# Minibinder mutations against a Paenibacillus thioredoxin domain-containing protein

The target was a thioredoxin domain-containing protein from Paenibacillus.

Target sequence: MQSPVKKELPDFLKPQNHWMIGDYLPNITIDPQSSLKLYDLIDRYLIVAVVSTTCAPCLEAMEIVNEFIESFPGYRLVILIETDDETFERAKEAFHESALLYHVPDRVLVEELKIFGYPWSYGINIEGQIIAHATCGVRRMFMNVVEPFHRFHREIR

Starting binder sequence: MDLNEFAFLFVYARFMQDKFSKEELKTFRDIAKEFFKENGMDFEEFFKAYDPEFYRYILKILNQ

Predicted structure:
Amino acid sequence: MQSPVKKELPDFLKPQNHWMIGDYLPNITIDPQSSLKLYDLIDRYLIVAVVSTTCAPCLEAMEIVNEFIESFPGYRLVILIETDDETFERAKEAFHESALLYHVPDRVLVEELKIFGYPWSYGINIEGQIIAHATCGVRRMFMNVVEPFHRFHREIR
Amino acid sequence: MDLNEFAFLFVYARFMQDKFSKEELKTFRDIAKEFFKENGMDFEEFFKAYDPEFYRYILKILNQ
């Protein structure tokens, strides 16, 4: 039984450019100083968490992601955080030492990565293609983004 | 609407909240109430606990 054809949402609740499974997440510059791009971090896959320090559910998202990093340190995961410089330094201190954390301006996230809101996460394959996505503000939904990549870690430890 | 679709909608609405009119916020609230009702969830309990700032913002705007 397929899901019923749903009532069309009002236009104001339809973001113009939201990524779906199968789309390619844009290869944005995440650190201009080093010219590092998002895809440079891919090692067979990459989990991308996008958060902001001015977003109340993002506090829970950062805790969820950090606890995951502590429990499963071999996973390829990057955190893109919208914040100010002083708050970013405190975020670096609060995250596990192995975390890949980059301060990315809202303009880059909105205009180049084309996010539709915070907090969100994407699981991308070696080609940058989205194979899973969900909010990282709810633990079970974040774990659903991680799950496709468990197969790469059966012997890592 | 399943949970993933609603979570997407919720994240987007919170992101756009200051761009929505009073009527648009009312429409979002009614959609969220229906979703929670269909899933046996209490709208005020869940929404207030998860995102108290957005919850208070919606109440503030709709009570003006």

All structures here were predicted, and every binding outcome was computed from them rather than measured.

## Contacts around target F12 and W120

The first design carried T27->N in binder helix 2, where the threonine lay against target F12. The mutation was predicted to be severely damaging, and the starting sequence remained the working design. No reliable binding pose emerged, perhaps because a polar amide could not replace the threonine methyl group beside an aromatic ring.

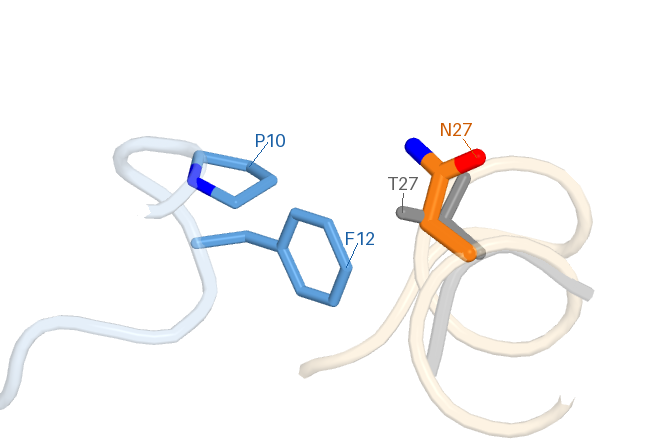
T27->N is overlaid on the earlier pose near target P10 and F12, with the old side chain gray, the new one orange and target residues blue. Here and below, any dashes link polar atoms that lie close in one sampled model; the text goes by what most predictions agree on, which may be fewer bonds.

V11->T changed a helix 1 residue that rested on target F116, G117, Y118 and W120. It was predicted to be advantageous and entered the working design. Threonine kept all of these neighbors, so the contacts did not explain the gain. It has nearly the shape of valine, and its hydroxyl may have suited the polar backbone of this target loop.

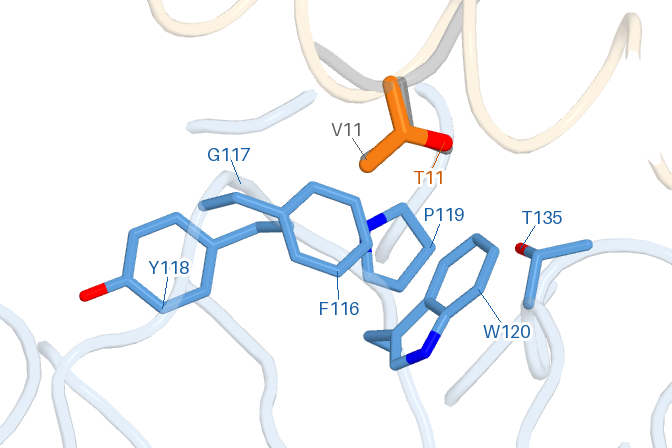
V11->T is shown with target F116 through W120 and T135.

Binder A7, a turn earlier in the helix, touched only target M141 before the mutation A7->F. The prediction was strongly advantageous, and phenylalanine was carried forward. The ring reached target T135 and V138 as well as M141, probably filling a largely nonpolar space that alanine had left open. Elsewhere, binder R14 gained a hydrogen bond to the backbone of target T54, and binder I31 met target L9.

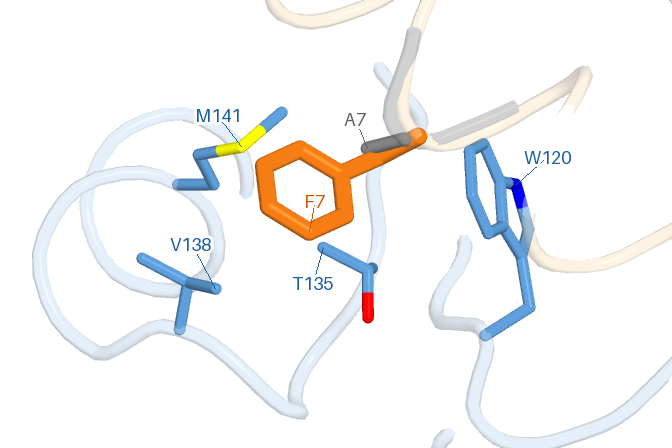
A7->F is shown with target W120, T135, V138 and M141.

In helix 2, F28->H replaced a ring that only grazed target F12 and L13. This was predicted to be highly damaging and was not kept. The complex could not be modelled with confidence. Such light contact hardly accounted for the loss, although a more polar ring might have disturbed the binder's own packing.

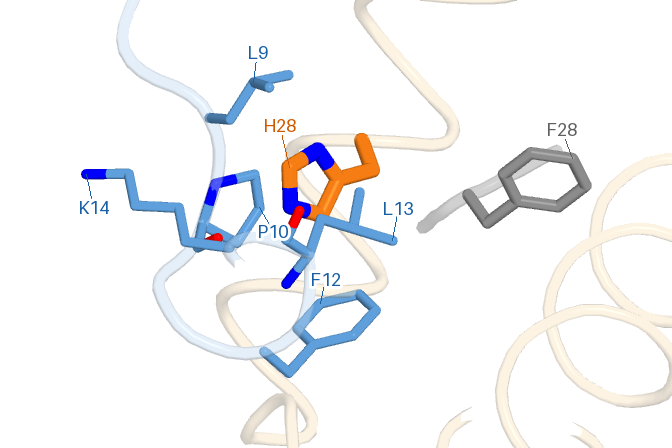
F28->H is overlaid on the earlier pose near target L9, P10, F12, L13 and K14.

## Helix 1 and the binder loops

One design combined N4->M, A13->F, R14->L and P52->L. Binder N4 had hydrogen-bonded to the backbone of target H133 and touched A134 and M141, while binder R14 had bonded to the target T54 backbone and touched C55. Binder A13 and P52 had brushed target L13 and A56, respectively. Together the mutations were predicted to be severely damaging, and all were discarded. No dependable pose was found. Removing hydrogen-bonding groups or adding bulk could have been responsible, but no single mutation could be blamed.

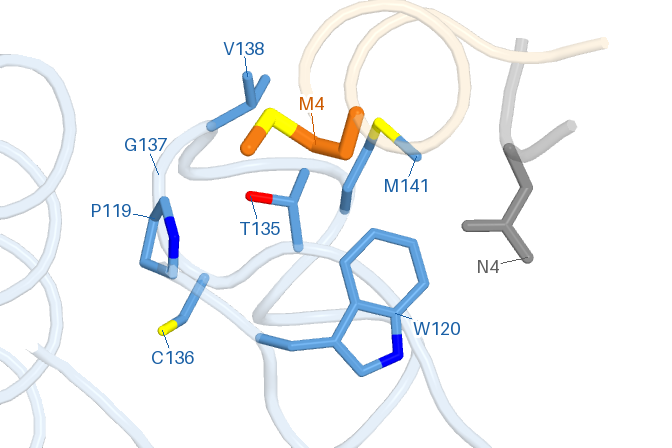
N4->M is overlaid on the earlier pose near target P119, W120, T135 through V138 and M141.

L3->A shortened a side chain near the binder's N terminus that lay on target M141. The mutation was predicted to be tolerated, with no real gain, so leucine stayed. Alanine barely reached M141, suggesting that this edge contact contributed little.

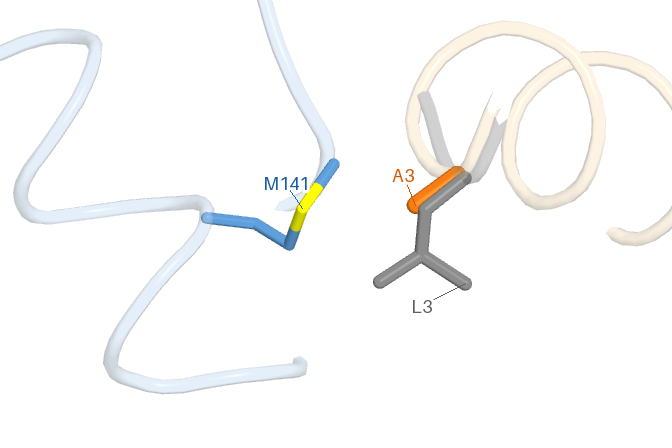
L3->A is shown beside target M141.

N4->H, F8->I, F20->Y and E24->Q were introduced together. Binder N4 had engaged target H133, A134 and M141, and binder F8 had covered target P15, H18, F116 and W120. Binder F20, in a loop, had touched target F12 and L13, and binder E24 had touched F12. The combination was predicted to be advantageous and became the working design.

Binder H4 added target W120 but lacked the hydrogen bond to H133, I8 gave up target H18, and Q24 stayed on target F12. Binder Y20 kept its packing and added a hydrogen bond to the target F12 backbone. Binder Y12 also gained target K14, while R14 lost its bond to target T54. The tyrosine hydroxyl was a plausible contributor, but its effect was not isolated.

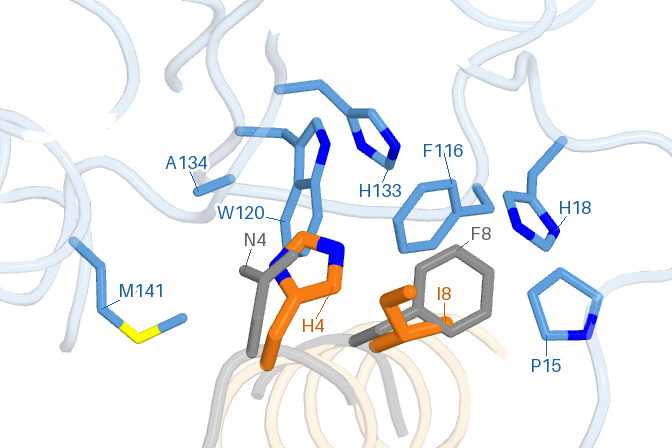
F8->I and N4->H are shown with target P15, H18, F116, W120, H133, A134 and M141.

Binder D51, in the loop after helix 3, sat against target P57 and was the site of D51->L. A strongly damaging effect was predicted, so aspartate was retained. The model gave no trustworthy pose. Aspartate often stabilizes turns and helix starts, a role that leucine could not have filled and that may have mattered more than the proline contact.

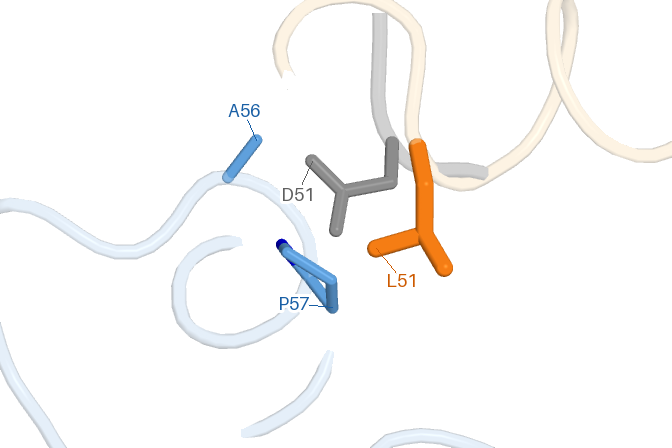
D51->L is overlaid on the earlier pose near target A56 and P57.

Another design joined L3->F, F7->M, R14->H and F47->L. In the working design, binder L3 touched target M141, F7 touched target W120, T135 and V138, and R14 touched target C55 and P57. Binder F47 had no consistent target contact. The set was predicted to be damaging and was dropped. Binder F3 stayed on M141, M7 touched only T135 and M141, H14 kept only P57, and L47 still had no steady partner. Poorer packing at positions 7 and 14 was a possible cause, though the effects could not be separated.

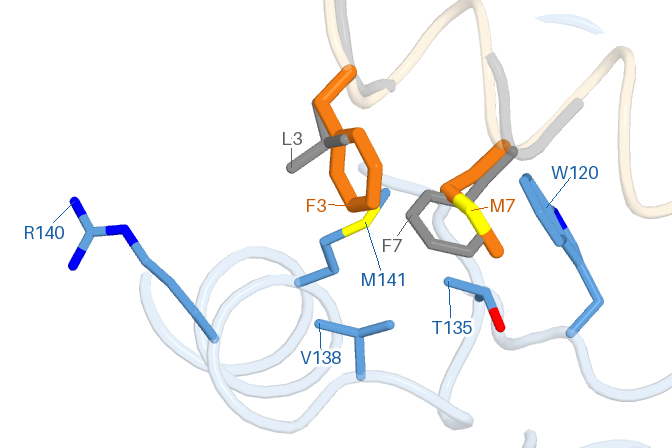
F7->M and L3->F are shown with target W120, T135, V138, R140 and M141.

## The periphery and the target W120 surface

N63->A altered a helix 4 residue with no stable contact to the target. It was predicted to be tolerated and left the working design unchanged. Alanine likewise made no contact, consistent with a position outside the interface.

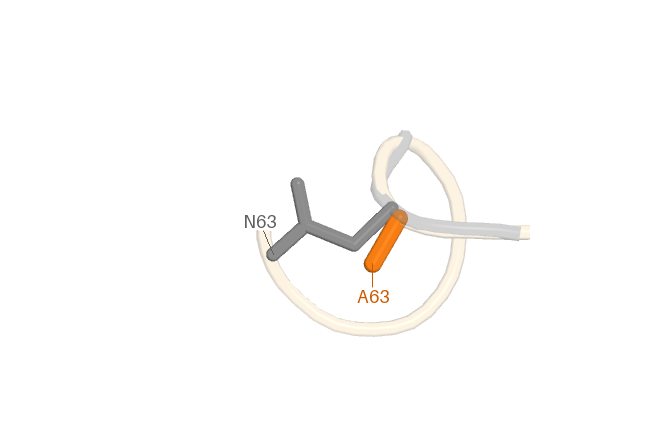
N63->A is shown with no target residue close enough to be drawn.

E34->D shortened an acidic helix 2 side chain that had no persistent target partner. The prediction was neutral, and glutamate stayed. Aspartate found no partner either, so side-chain length seemed unimportant here.

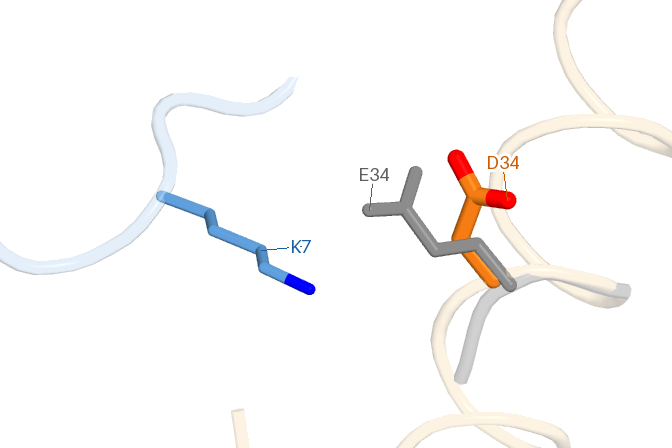
E34->D is shown near target K7.

T11->L enlarged the binder residue seated on target F116, G117, Y118 and W120. This was predicted to be very damaging, and threonine was kept. Leucine touched Y118, P119 and W120 but lost F116 and G117, and binder R14 lost target C55. Since both valine and threonine had fitted, the site probably required a small, beta-branched side chain that let the helix lie close to the loop.

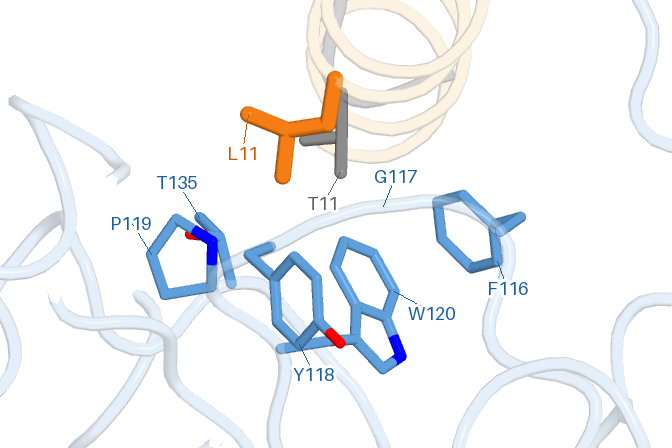
T11->L is shown with target F116 through W120 and T135.

H4->N restored the original residue where binder histidine touched target W120, H133, A134 and M141. The reversion was predicted to be tolerated without benefit, so histidine remained. Asparagine traded the W120 contact for the hydrogen bond to the H133 backbone. Binder R14 regained its bond to target T54, E53 met target A56, and F15 lost target V110. These exchanges apparently balanced, suggesting that histidine was not the main source of the earlier combined gain.

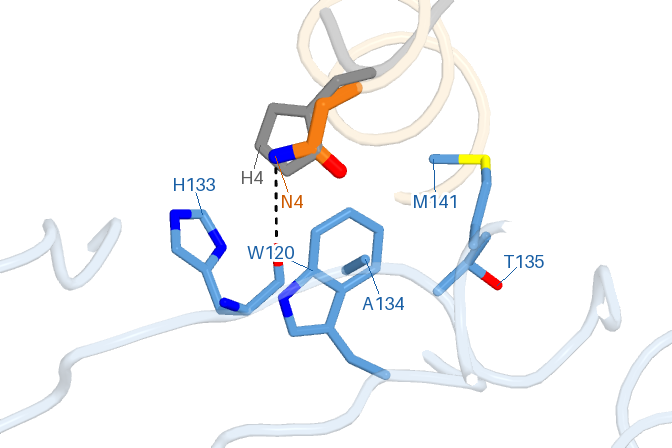
H4->N is shown with target W120, H133, A134, T135 and M141.

F7->I replaced the binder ring that lay against target W120, T135 and V138. The predicted effect was severely damaging, and the mutation was rejected. Isoleucine touched only T135 and M141, as methionine had. Together with the result for alanine, this implied that hydrophobicity alone was insufficient and that the site favored a broad aromatic ring.

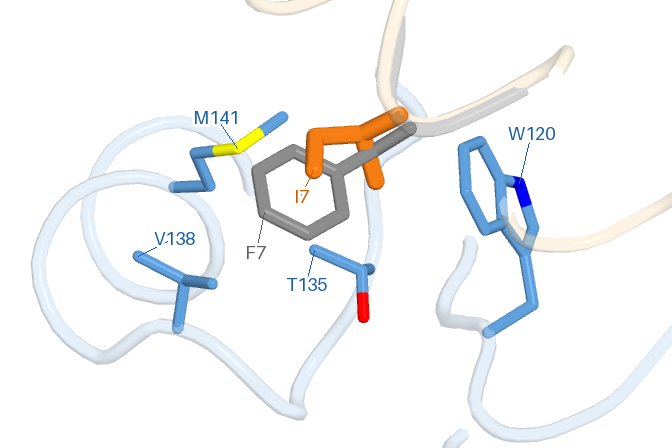
F7->I is shown with target W120, T135, V138 and M141.

## The flanks near target L13 and P57

Binder L9, in helix 1, rested on target L9 and L13 before L9->F. Phenylalanine was predicted to be tolerated, but offered no advantage and was not adopted. It touched the same leucines, so this patch appeared to accept either nonpolar shape.

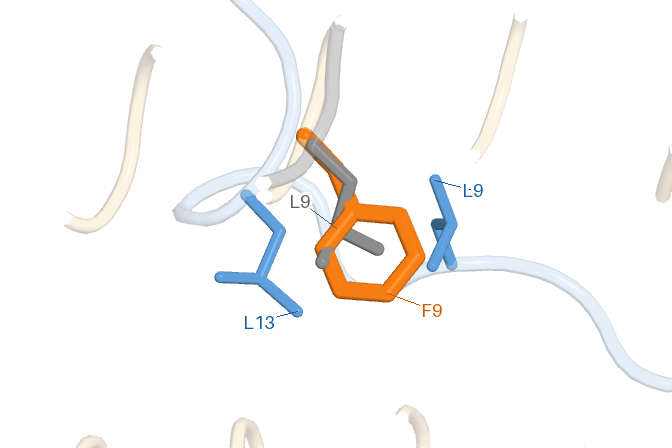
Binder L9->F is shown with target L9 and L13.

R14->W put a bulky ring where the binder arginine ran along target C55 and P57. This was predicted to be strongly damaging, and arginine stayed. No credible pose was obtained. The rigid indole may not have fitted a space that a slender, flexible chain could follow, and the positive charge was also lost.

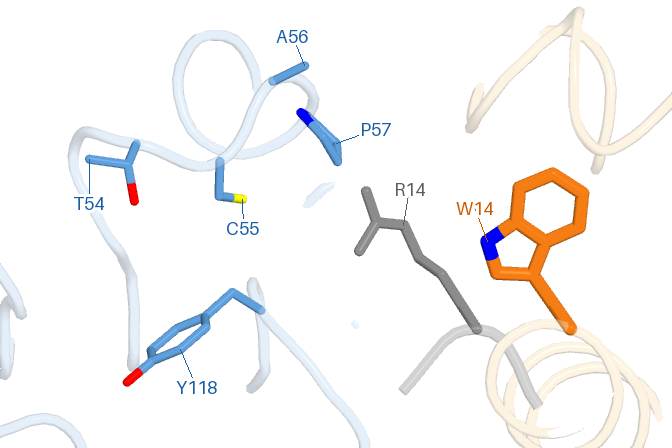
R14->W is overlaid on the earlier pose near target T54 through P57 and Y118.

Q24->M changed a helix 2 residue lying on target F12. No appreciable change was predicted, and glutamine was retained. Methionine preserved the contact, as glutamate had, suggesting that the packing did not depend on a particular end group.

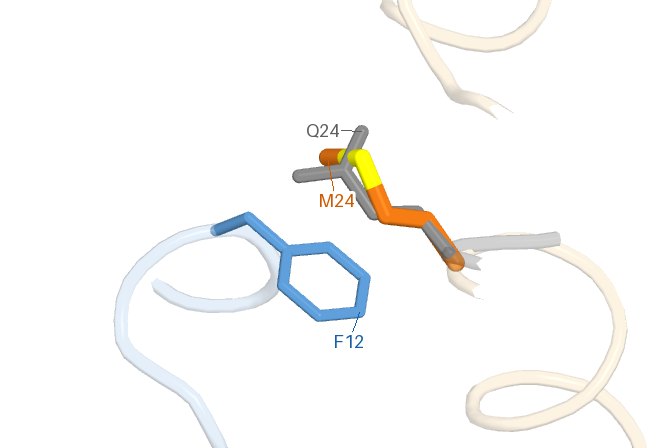
Q24->M is shown beside target F12.

E34->A removed the charge from a binder position lacking steady target contact. It was predicted to be tolerated and was not carried forward. Alanine also stayed clear of the target, so the acidic group appeared dispensable.

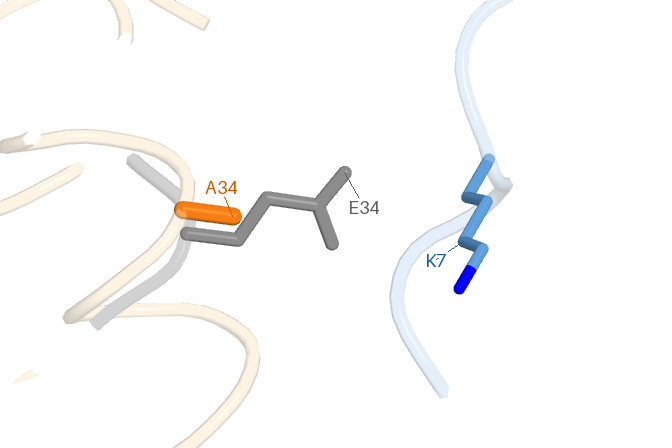
E34->A is shown near target K7.

R14->K exchanged the binder arginine on target C55 and P57 for another basic residue. The prediction was essentially unchanged, and the working design kept arginine. Lysine held C55 but not P57. Its tolerance, unlike tryptophan, pointed to a preference for a long, flexible, positively charged chain, although shape and charge were not tested separately.

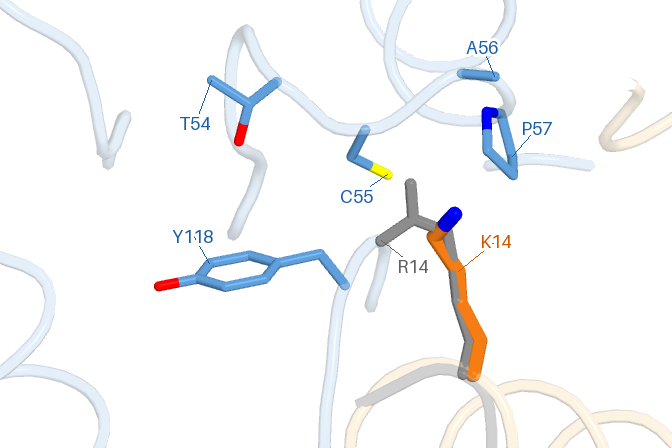
R14->K is shown with target T54 through P57 and Y118.

## The complete interface

The best design carried N4->H, A7->F, F8->I, V11->T, F20->Y and E24->Q. Its interface was modelled with confidence, and it was predicted to bind far better than the starting design.

Final binder sequence: MDLHEFFILFTYARFMQDKYSKEQLKTFRDIAKEFFKENGMDFEEFFKAYDPEFYRYILKILNQ

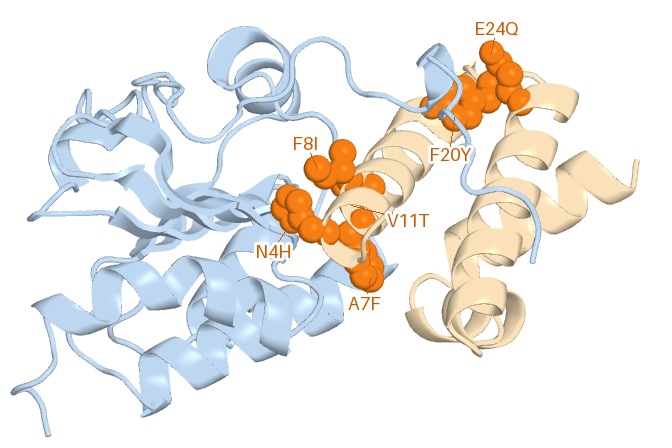
The final complex is shown with the target pale blue, the binder pale orange and the side chains that differ from the start as orange spheres.

The predictions favored an interface carried by binder helix 1. Position 7 called for an aromatic ring against target W120, T135 and V138, and position 11 for a small, branched residue, preferably threonine, against target F116 through W120. Position 14 accepted arginine or lysine beside target C55. Binder I8, Y12 and F15 also packed around target F116, though their individual contributions were not tested.

On the flanks, the predictions favored keeping binder T27 and F28 by target F12 and L13, and D51 by target P57. Binder Y20, hydrogen-bonded to the target F12 backbone, belonged to a favorable combination. Binder positions 3, 4, 9, 24, 34 and 63 tolerated the single mutations tried. The changes predicted to be best avoided were a smaller aliphatic residue at 7, added bulk at 11, tryptophan at 14, more polar replacements at 27 and 28, and leucine at 51.